The target was a bifunctional adenosylcobalamin biosynthesis protein from Pseudomonadota, or possibly one domain of it. The site of interest spanned helices, a short strand and loops, mixing charged and nonpolar side chains.

Target sequence: MRELILGGVRSGKSRYAEQLATQSDQQVVYIATAYADGDSEMAQRIAAHRERRPPHWQTVEAPLELPEAITEHCSAGTTVLVDCLTLWLSNLLSGPDMANIDHAQIVDGTCCPPPTAIQRRIDALVQATEQSRGMLLLVSNETGFGVMPINALARRFCDEAGALHQALAKRCERVTLMVAGMPLKVKEPPGE

Starting antibody Fv: VH: QVQLVQSGAEVKKPGASVKVSCRASGYTFTGKQISWVRQAPGQGLEWMGWIYRNTGRKDYSQKLQGRVTMTTDTSTNTVYMELRTLQSDDTAVYYCARLGYFHYKVEGETDKSVWGQGTTVTVSS VL: DVVMTQSPLSLPVTLGQPASISCRSSQSLQFGKGYNYLNWFQQGPGQSPRRLIYKGSNRDSGVPDRFSGSGSGTDFTLKISRVEAEDVGVYYCMQSFYFTETFGGGTKVEIK

Co-folded model of the target and the binder:
């Protein structure tokens, strides 16, 4: 079972995913995509999230190597919880490959396409999801309902996140949108 | 303790192929790339590509794209590198290695870089 | 492609004296503010390479504290505070950020 769990800030998406992982009664591998990067506020948020998780869950840190972490850990009899895809994508788009691109340049309503190396990483994540043999829970922010950002880099991020979510939704049997702490089933397996 | 053990030296003629093996012991390959690096006589290190054991996912250097194939055999913990259409400038020592850190860390585990002993491939007419 | 340039190509050093090796990348290797995808390797005569430094400045396990890495972004330095006879060999920087791995040309360290 692969499930994509979407929601806004404070939507309950991480808590919902954690509940599903606990209810699986399986060994749980939590894949964190955040890292502090010398940012004390981010370090505090990471520490707070770690404290809230059951201490017996295995933690894997994969700010960039998320496809590989899923491939290694998402085997039959294991539940993998990824928190979150949005930050993973932000990590990719903040790299040096993107440093020399004019994000303010708009052509036909979009920014320049990402470098081939970045697109290959996105494709690798989609493939790892499709090939997973365990229970896979993917947490991400829904970015498409709000006002379009003024900042070109922020618009590019929203565009890439939307494309990633569509690609992953095709590979997931279940898609859930968290609204005010309440799950809305957007997609369910056949016969449920 | 992780070790990478490579197959023995090979002598080949131009136009032939070579297939070098790399077997891990004391470690499973799962979750880590194995890179292939070569070193021509008196020259520096040249990255050839990497392969991810679990899925066989791989990436090759642009220079070698089309001539190199990397594969895995999970039952024997072995990675293979095949280089086709050999030329004299392919004469080198070929290493398999777990080179680098890619932000992928399992909490509580030590991730250390490890190199095989090298395999000399000589291409001569 | 990322080009990695090392200097000097050859570095004769007196035992007990410091040594410094520079590495420049054609593109930034920095992720965030505190992480650099730059590694340093050492290859002794007739030996396989071994990693000395990862993340720009982190010493690998078992590496003596006389080795230190510094720098960020595009400019990196490997220092040996007091060169010993066993430090003879070729030193390589390597980038690993762009999902390929590119080595510098090498710096041969030898005793005068």
């Amino acid at each position: 079972m692969r499930e994509l769990i979407l929601g806004g800030v404070r939507s309950g998406k991480s808590r919902y995913a954690e509940q599903l992982a606990t209810q699986s009664d399986q060994q749980v591998v939590y894949i964190a995509t955040a890292y502090a990067d010398g940012d004390s506020e981010m370090a505090q948020r990471i520490a707070a999230h770690r404290e809230r998780r059951p201490p017996h869950w295995q933690t894997v840190e994969a700010p960039l190597e998320l496809p590989e972490a899923i491939t290694e850990h998402c085997s039959a009899g294991t539940t993998v919880l990824v928190d979150c895809l949005t930050l993973w994508l932000s990590n990719l788009l903040s790299g040096p490959d993107m440093a020399n691109i004019d994000h303010a340049q708009i052509v036909d309503g979009t920014c320049c396409p990402p470098p081939t190396a970045i697109q290959r990483r996105i494709d690798a994540l989609v493939q790892a999801t499709e090939q997973s043999r365990g229970m896979l829970l993917l947490v991400s922010n829904e970015t498409g309902f709000g006002v379009m950002p003024i900042n070109a880099l922020a618009r590019r991020f929203c565009d890439e996140a939307g494309a990633l979510h569509q690609a992953l939704a095709k590979r997931c049997e279940r898609v859930t949108l968290m609204v005010a702490g309440m799950p809305l089933k957007v997609k369910e397996p056949p016969g449920e | 303790q992780v070790q990478l053990v490579q197959s023995g030296a090979e002598v080949k003629k131009p136009g032939a192929s070579v297939k070098v093996s790399c077997r891990a012991s004391g470690y499973t390959f799962t979750g880590k790339q194995i890179s292939w690096v070569r070193q021509a006589p008196g020259q520096g290190l040249e990255w050839m590509g990497w392969i991810y054991r679990n899925t066989g996912r791989k990436d090759y250097s642009q220079k070698l794209q089309g001539r190199v194939t990397m594969t895995t055999d999970t039952s024997t913990n072995t990675v293979y590198m095949e280089l086709r259409t050999l030329q004299s400038d392919d004469t080198a020592v070929y290493y398999c290695a777990r080179l680098g850190y890619f932000h992928y860390k399992v909490e509580g585990e030590t991730d250390k870089s490890v190199w095989g002993q090298g395999t000399t491939v000589t291409v001569s007419s | 492609d990322v080009v990695m340039t090392q200097s000097p190509l050859s570095l004769p050093v007196t035992l007990g004296q410091p040594a410094s090796i520079s590495c420049r990348s054609s593109q930034s290797l920095q992720f965030g503010k505190g992480y650099n995808y730059l590694n340093w390797f050492q290859q002794g005569p007739g030996q396989s390479p071994r990693r000395l430094i990862y993340k720009g400045s982190n010493r690998d396990s078992g590496v003596p504290d006389r080795f230190s890495g510094s720098g960020s972004g595009t400019d990196f330095t490997l220092k040996i505070s007091r060169v010993e006879a066993e430090d003879v060999g070729v030193y390589y920087c390597m980038q690993s950020f762009y999902f390929t791995e590119t080595f510098g040309g090498g710096t041969k360290v030898e005793i005068k």

All structures and binding effects were computational predictions, with no experimental measurements behind them. H: and L: mark the antibody's heavy and light chains, target residues have no prefix, and numbering is sequential along each chain. Each mutant was made from and compared with the best design so far, called the reference. The first reference was the starting Fv, which could not be placed reliably on the target.

## Mutant 1: both CDR3 loops

H:K105->R/L:F97->V/L:Y98->H was inferior to the starting Fv by the score. Neither design had a dependable binding mode, so contacts could not explain the difference.

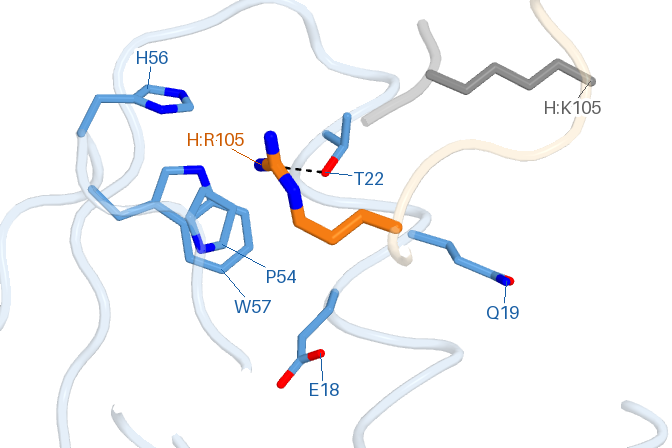
H:K105->R is overlaid near P54, H56 and W57, with the old side chain gray, the new one orange and target residues blue. Here and below, any dashes link polar atoms that lie close in one sampled model; the text goes by what most predictions agree on, which may be fewer bonds.

## Mutant 2: arginine in CDR-H3

H:V106->R was computed to be unfavorable. A small branched side chain became long and positive, but placement remained too uncertain to suggest a cause.

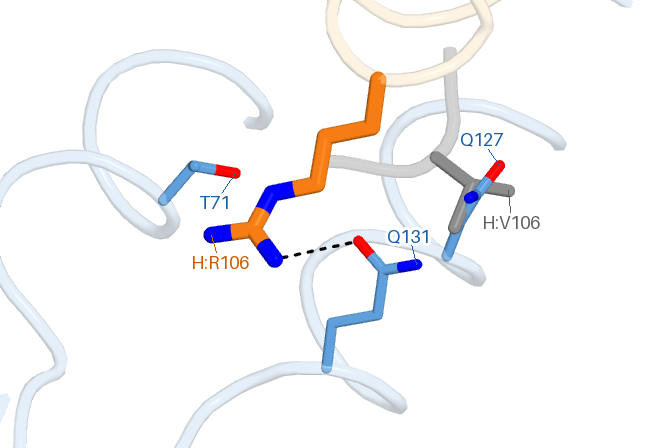
H:V106->R is overlaid near T71, Q127 and Q131.

## Mutant 3: two rings and a serine

H:Y52->F/H:H103->Y/L:G34->S was predicted to bind far better, and all three mutations entered the reference.

A defined interface emerged. In CDR-H2, H:F52 lay against helix residues E68 and T71, while H:Y103 in CDR-H3 only grazed P63 and E65. In CDR-L1, L:S34 hydrogen-bonded to D37 through both its backbone and its hydroxyl, a group that glycine lacks. The packing and hydrogen bonds plausibly helped, but no mutation could be credited individually.

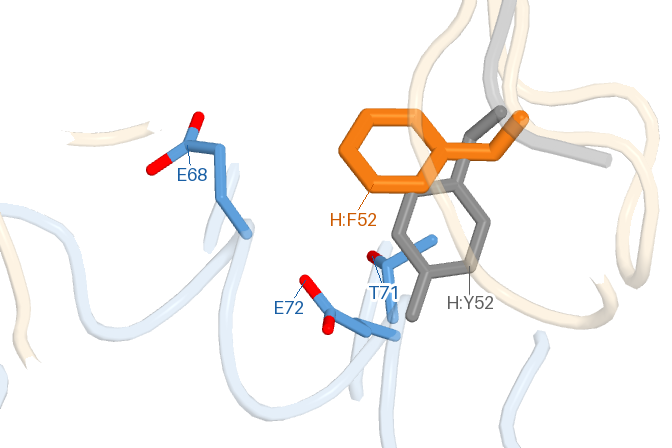
H:Y52->F is overlaid beside E68, T71 and E72.

## Mutant 4: tyrosine in CDR-H2

H:R57->Y was expected to reduce affinity sharply. The arginine had formed a salt bridge with E68 and rested against T71, despite the nearby positive charge of R121. With tyrosine, the binding mode became uncertain, suggesting that the salt bridge was worth more than any relief from repulsion.

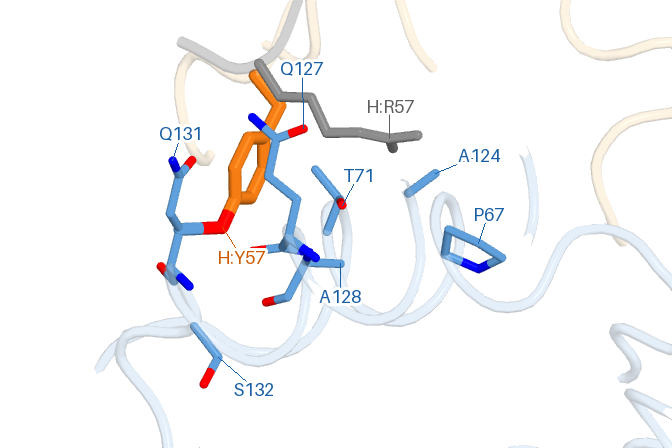
H:R57->Y is shown with P67, T71, Q127 and Q131.

## Mutant 5: three conservative exchanges

H:F52->Y/H:R57->K/L:F99->Y was far inferior by the score. The antibody lost its defined placement, in which H:F52 and H:R57 had both met E68 and T71, and L:F99 in CDR-L3 had brushed E68 and R121. Preserving charge and aromatic character was evidently insufficient, although the responsible change was not isolated.

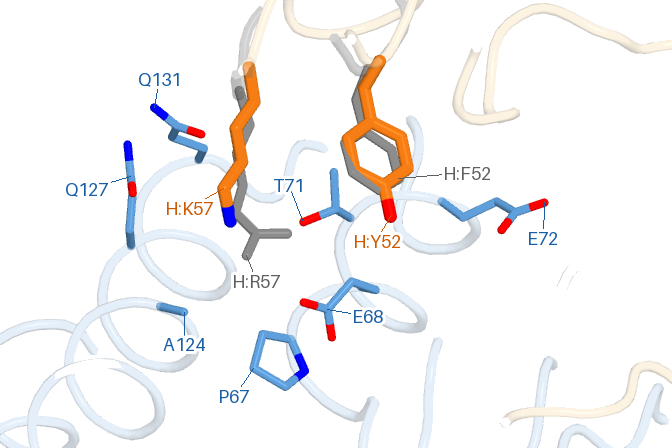
H:F52->Y/H:R57->K is shown near P67, E68, T71 and E72.

## Mutant 6: three aromatic positions

H:Y103->N/L:F31->Y/L:F99->L was predicted to weaken binding greatly. H:Y103 and L:F99 had made only marginal contacts, whereas L:F31 in CDR-L1 had nestled among Y35, P63, L64 and N91. An added hydroxyl may have suited that largely nonpolar patch poorly, but the mutant gave no reliable structure to check this.

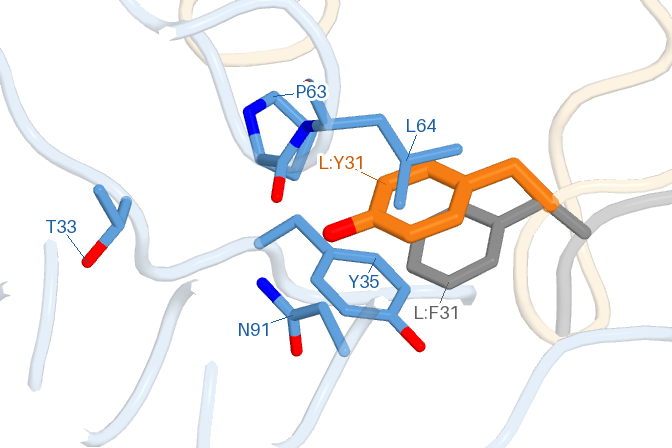
L:F31->Y is overlaid on the earlier pose beside Y35, P63, L64 and N91.

## Mutant 7: tyrosines removed and added

H:Y104->A/L:Y37->F/L:F99->Y was computed to be strongly unfavorable. H:Y104 in CDR-H3 had covered V60, A62, E65 and E72 and hydrogen-bonded to E72. L:Y37 in CDR-L1 had lain against L64 and hydrogen-bonded to E65. Neither replacement could supply those side-chain bonds, which may explain why no clear binding mode remained, though L:F99 changed too.

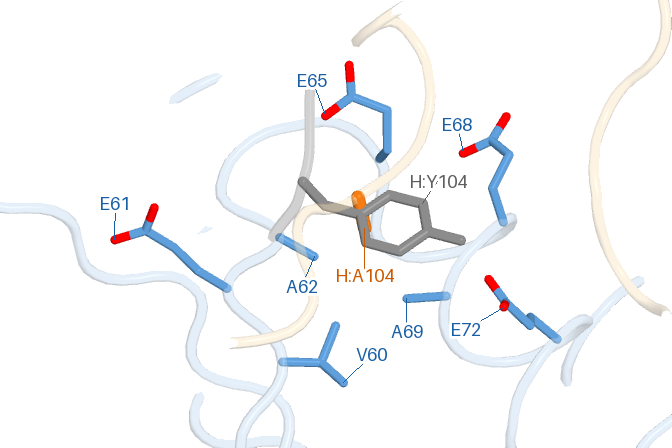
H:Y104->A is shown with V60, A62, E65 and E72.

## Mutant 8: leucine in CDR-L1

L:F31->L was expected to enhance affinity, and this mutant became the reference. Leucine kept the contacts with Y35, P63 and L64 while giving up N91, and elsewhere H:D59 gained a salt bridge with R120. The smaller hydrophobic side chain apparently covered the patch adequately and may have let the antibody settle more comfortably.

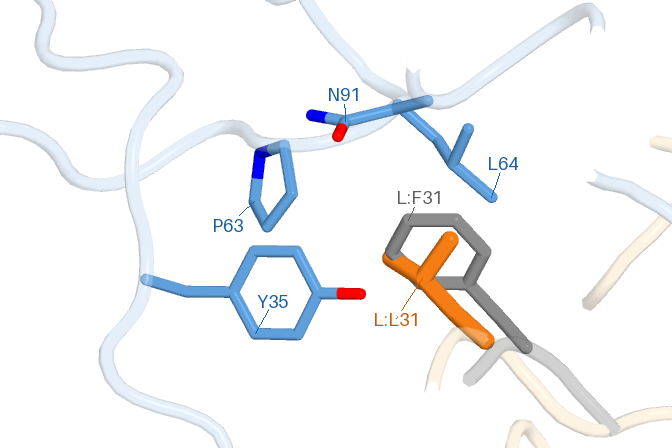
L:F31->L is shown among Y35, P63, L64 and N91.

## Mutant 9: a tyrosine and two prolines

H:F52->Y/L:K33->P/L:F99->P was predicted to bind much worse. The antibody shifted, and H:Y52 retained only T71 of its predecessor's partners E68, T71 and E72. L:P33 touched S94, abandoning the backbone hydrogen bond to D37. L:F99 had by now packed against L64, E65, E68 and R121, but proline made no lasting contact there.

The salt bridges from H:R57 to E68 and H:D59 to R120 also disappeared. New contacts with R50, L92 and P96 seemingly did not compensate.

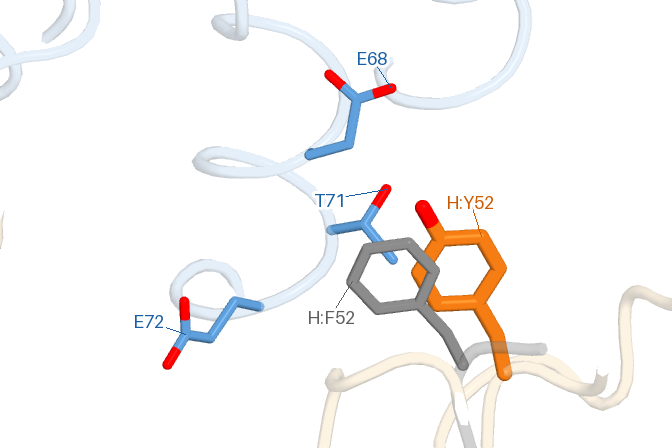
H:F52->Y is shown beside E68, T71 and E72.

## Mutant 10: CDR-H1 and CDR-L3

By the score, H:G31->P/L:F99->Y was far inferior. H:P31 lost only a glancing contact with E72. L:Y99 hydrogen-bonded to R121 but left L64, E65 and E68, while H:R57 lost its salt bridge to E68 and its hold on T71. The new hydrogen bond appeared a poor exchange for these losses, which either mutation could have caused.

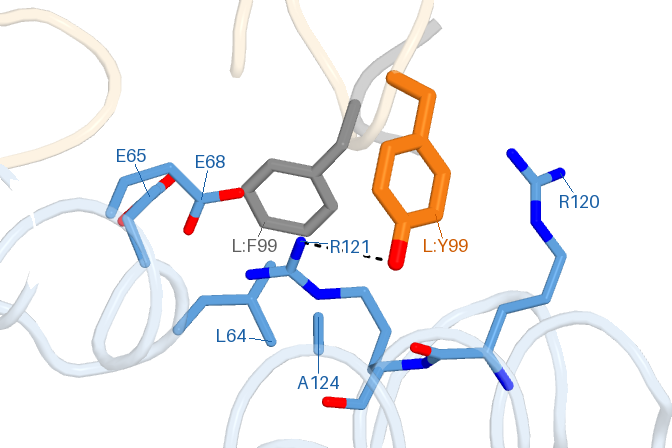
L:F99->Y is shown with L64, E65, E68 and R121.

## Mutant 11: a longer amide

H:N54->Q was predicted to weaken binding. This CDR-H2 asparagine had hydrogen-bonded to the backbone of T71, whereas glutamine merely brushed S75. Its extra methylene probably carried the amide out of position. The H:D59 salt bridge and the packing of H:K32 against E72 were also lost, despite gains at R50 and G38.

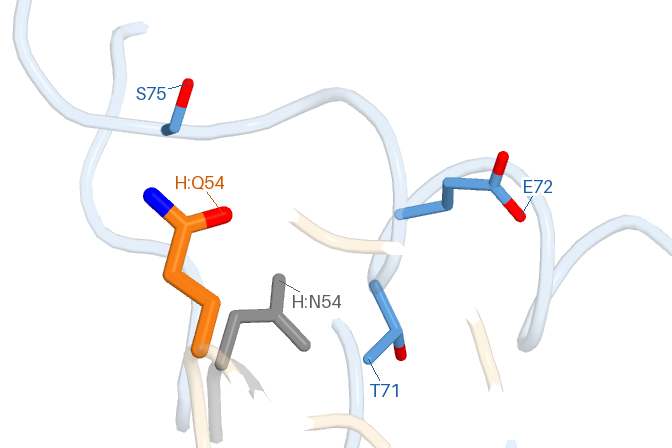
H:N54->Q is shown near T71, E72 and S75.

## Mutant 12: two light-chain tyrosines

L:L31->Y/L:F99->Y was expected to reduce affinity greatly. Both original residues had touched L64, with L:L31 also reaching Y35 and P63. The mutant could not be positioned with confidence, consistent with a poor fit for extra bulk or hydroxyls around this patch.

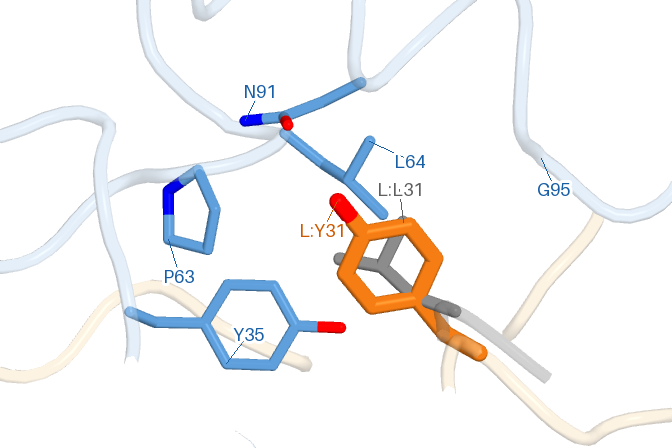
L:L31->Y is shown among Y35, P63, L64 and N91.

## Mutant 13: CDR-H3 and CDR-L1

H:Y104->L/L:S34->R was predicted to strengthen binding, and both mutations were carried forward.

Leucine gave up the tyrosine's broad packing and its backbone hydrogen bond to E65, instead lying against E61 and pairing with it backbone to backbone. Neighboring H:Y103 took over V60 and A69, and the H:Q33 backbone bonded to E72, although H:R57 and H:V106 lost some packing.

L:R34 lost the serine's side-chain bond to D37 but kept the backbone one, added a hydrogen bond to the A36 backbone and lay along D37 and G38. Either the arginine's reach or the CDR-H3 rearrangement could have supplied the gain.

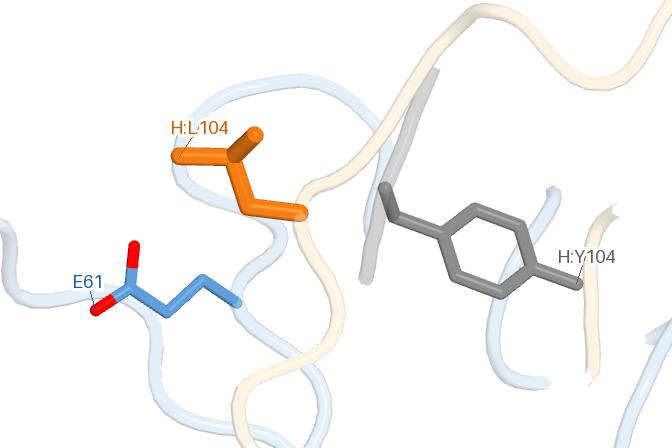
H:Y104->L is overlaid beside E61.

## Mutant 14: two heavy-chain tyrosines

H:F52->Y/H:L104->Y was computed to be highly unfavorable. The antibody moved, and H:Y52 lost E68. H:Y104 packed broadly and hydrogen-bonded to H73, but the backbone pairing with E61 vanished. H:K32 and H:Q33 also lost their backbone bonds to E72, although H:K32 gained a salt bridge to it. Earlier references had tolerated H:Y104, which cast suspicion on H:Y52 without isolating it.

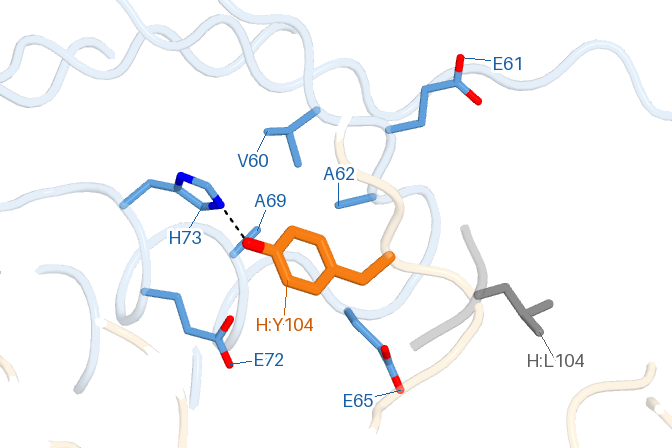
H:L104->Y is overlaid near V60, E61, E65 and H73.

## Mutant 15: proline in CDR-L1

L:K33->P was predicted to bind far worse. Proline still touched D37 but lost the backbone hydrogen bond, presumably because it has no amide hydrogen to donate. Across the interface, H:K32 and H:Q33 lost their backbone bonds to E72, and H:F52 lost its packing there. Added contacts with N91 and D97 apparently could not offset this.

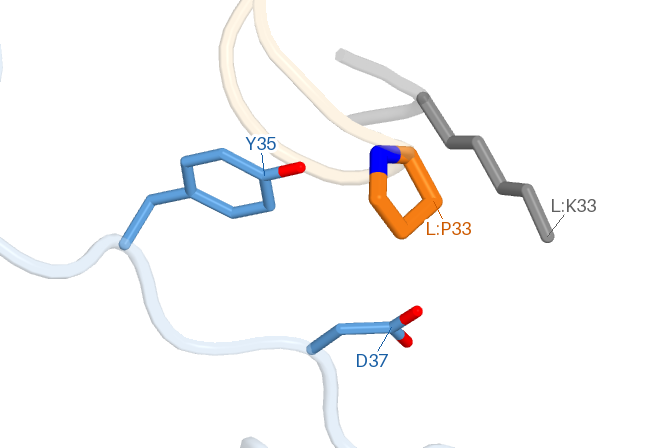
L:K33->P is shown with Y35 and D37.

## The resulting design

Mutant 13 was the best overall and far superior to the starting Fv by the score. It carried H:Y52->F/H:H103->Y/H:Y104->L/L:F31->L/L:G34->R, and its interface was modelled with confidence.

Final sequence: VH: QVQLVQSGAEVKKPGASVKVSCRASGYTFTGKQISWVRQAPGQGLEWMGWIFRNTGRKDYSQKLQGRVTMTTDTSTNTVYMELRTLQSDDTAVYYCARLGYFYLKVEGETDKSVWGQGTTVTVSS VL: DVVMTQSPLSLPVTLGQPASISCRSSQSLQLGKRYNYLNWFQQGPGQSPRRLIYKGSNRDSGVPDRFSGSGSGTDFTLKISRVEAEDVGVYYCMQSFYFTETFGGGTKVEIK

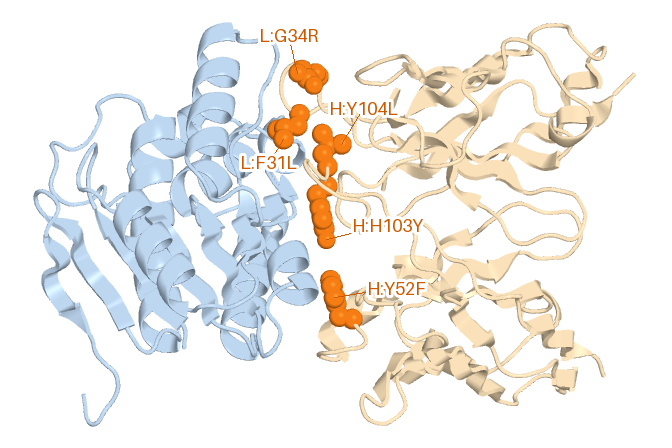
The final complex shows the target in pale blue, the antibody in pale orange and side chains that differ from the start as orange spheres.

## What the predictions favored

Along the helix bearing E68, T71 and E72, the predictions favored phenylalanine at H:52 for packing, a short amide at H:54 and arginine at H:57 for its salt bridge. Single mutations supported the last two. Beside V60 and E61, the preferred combination was aromatic H:Y103 with the smaller H:L104.

Around Y35, P63 and L64, they favored hydrophobic side chains: leucine at L:31 and, less certainly, phenylalanine at L:99, which was never changed alone. The D37 loop was best served by a backbone able to hydrogen-bond at L:33 and a hydrogen-bonding side chain at L:34, arginine in the best design. Further polar contacts linked H:R98 to E72, H:E107 to R50, and L:Y37 and L:K55 to E65, though none was tested individually.

The predictions argued against proline at L:33, a longer amide at H:54 and tyrosine at H:57. Every mutant that introduced tyrosine at H:52, L:31 or L:99 was also computed to be strongly unfavorable, though always alongside other mutations, so nonpolar side chains remained the safer choice there.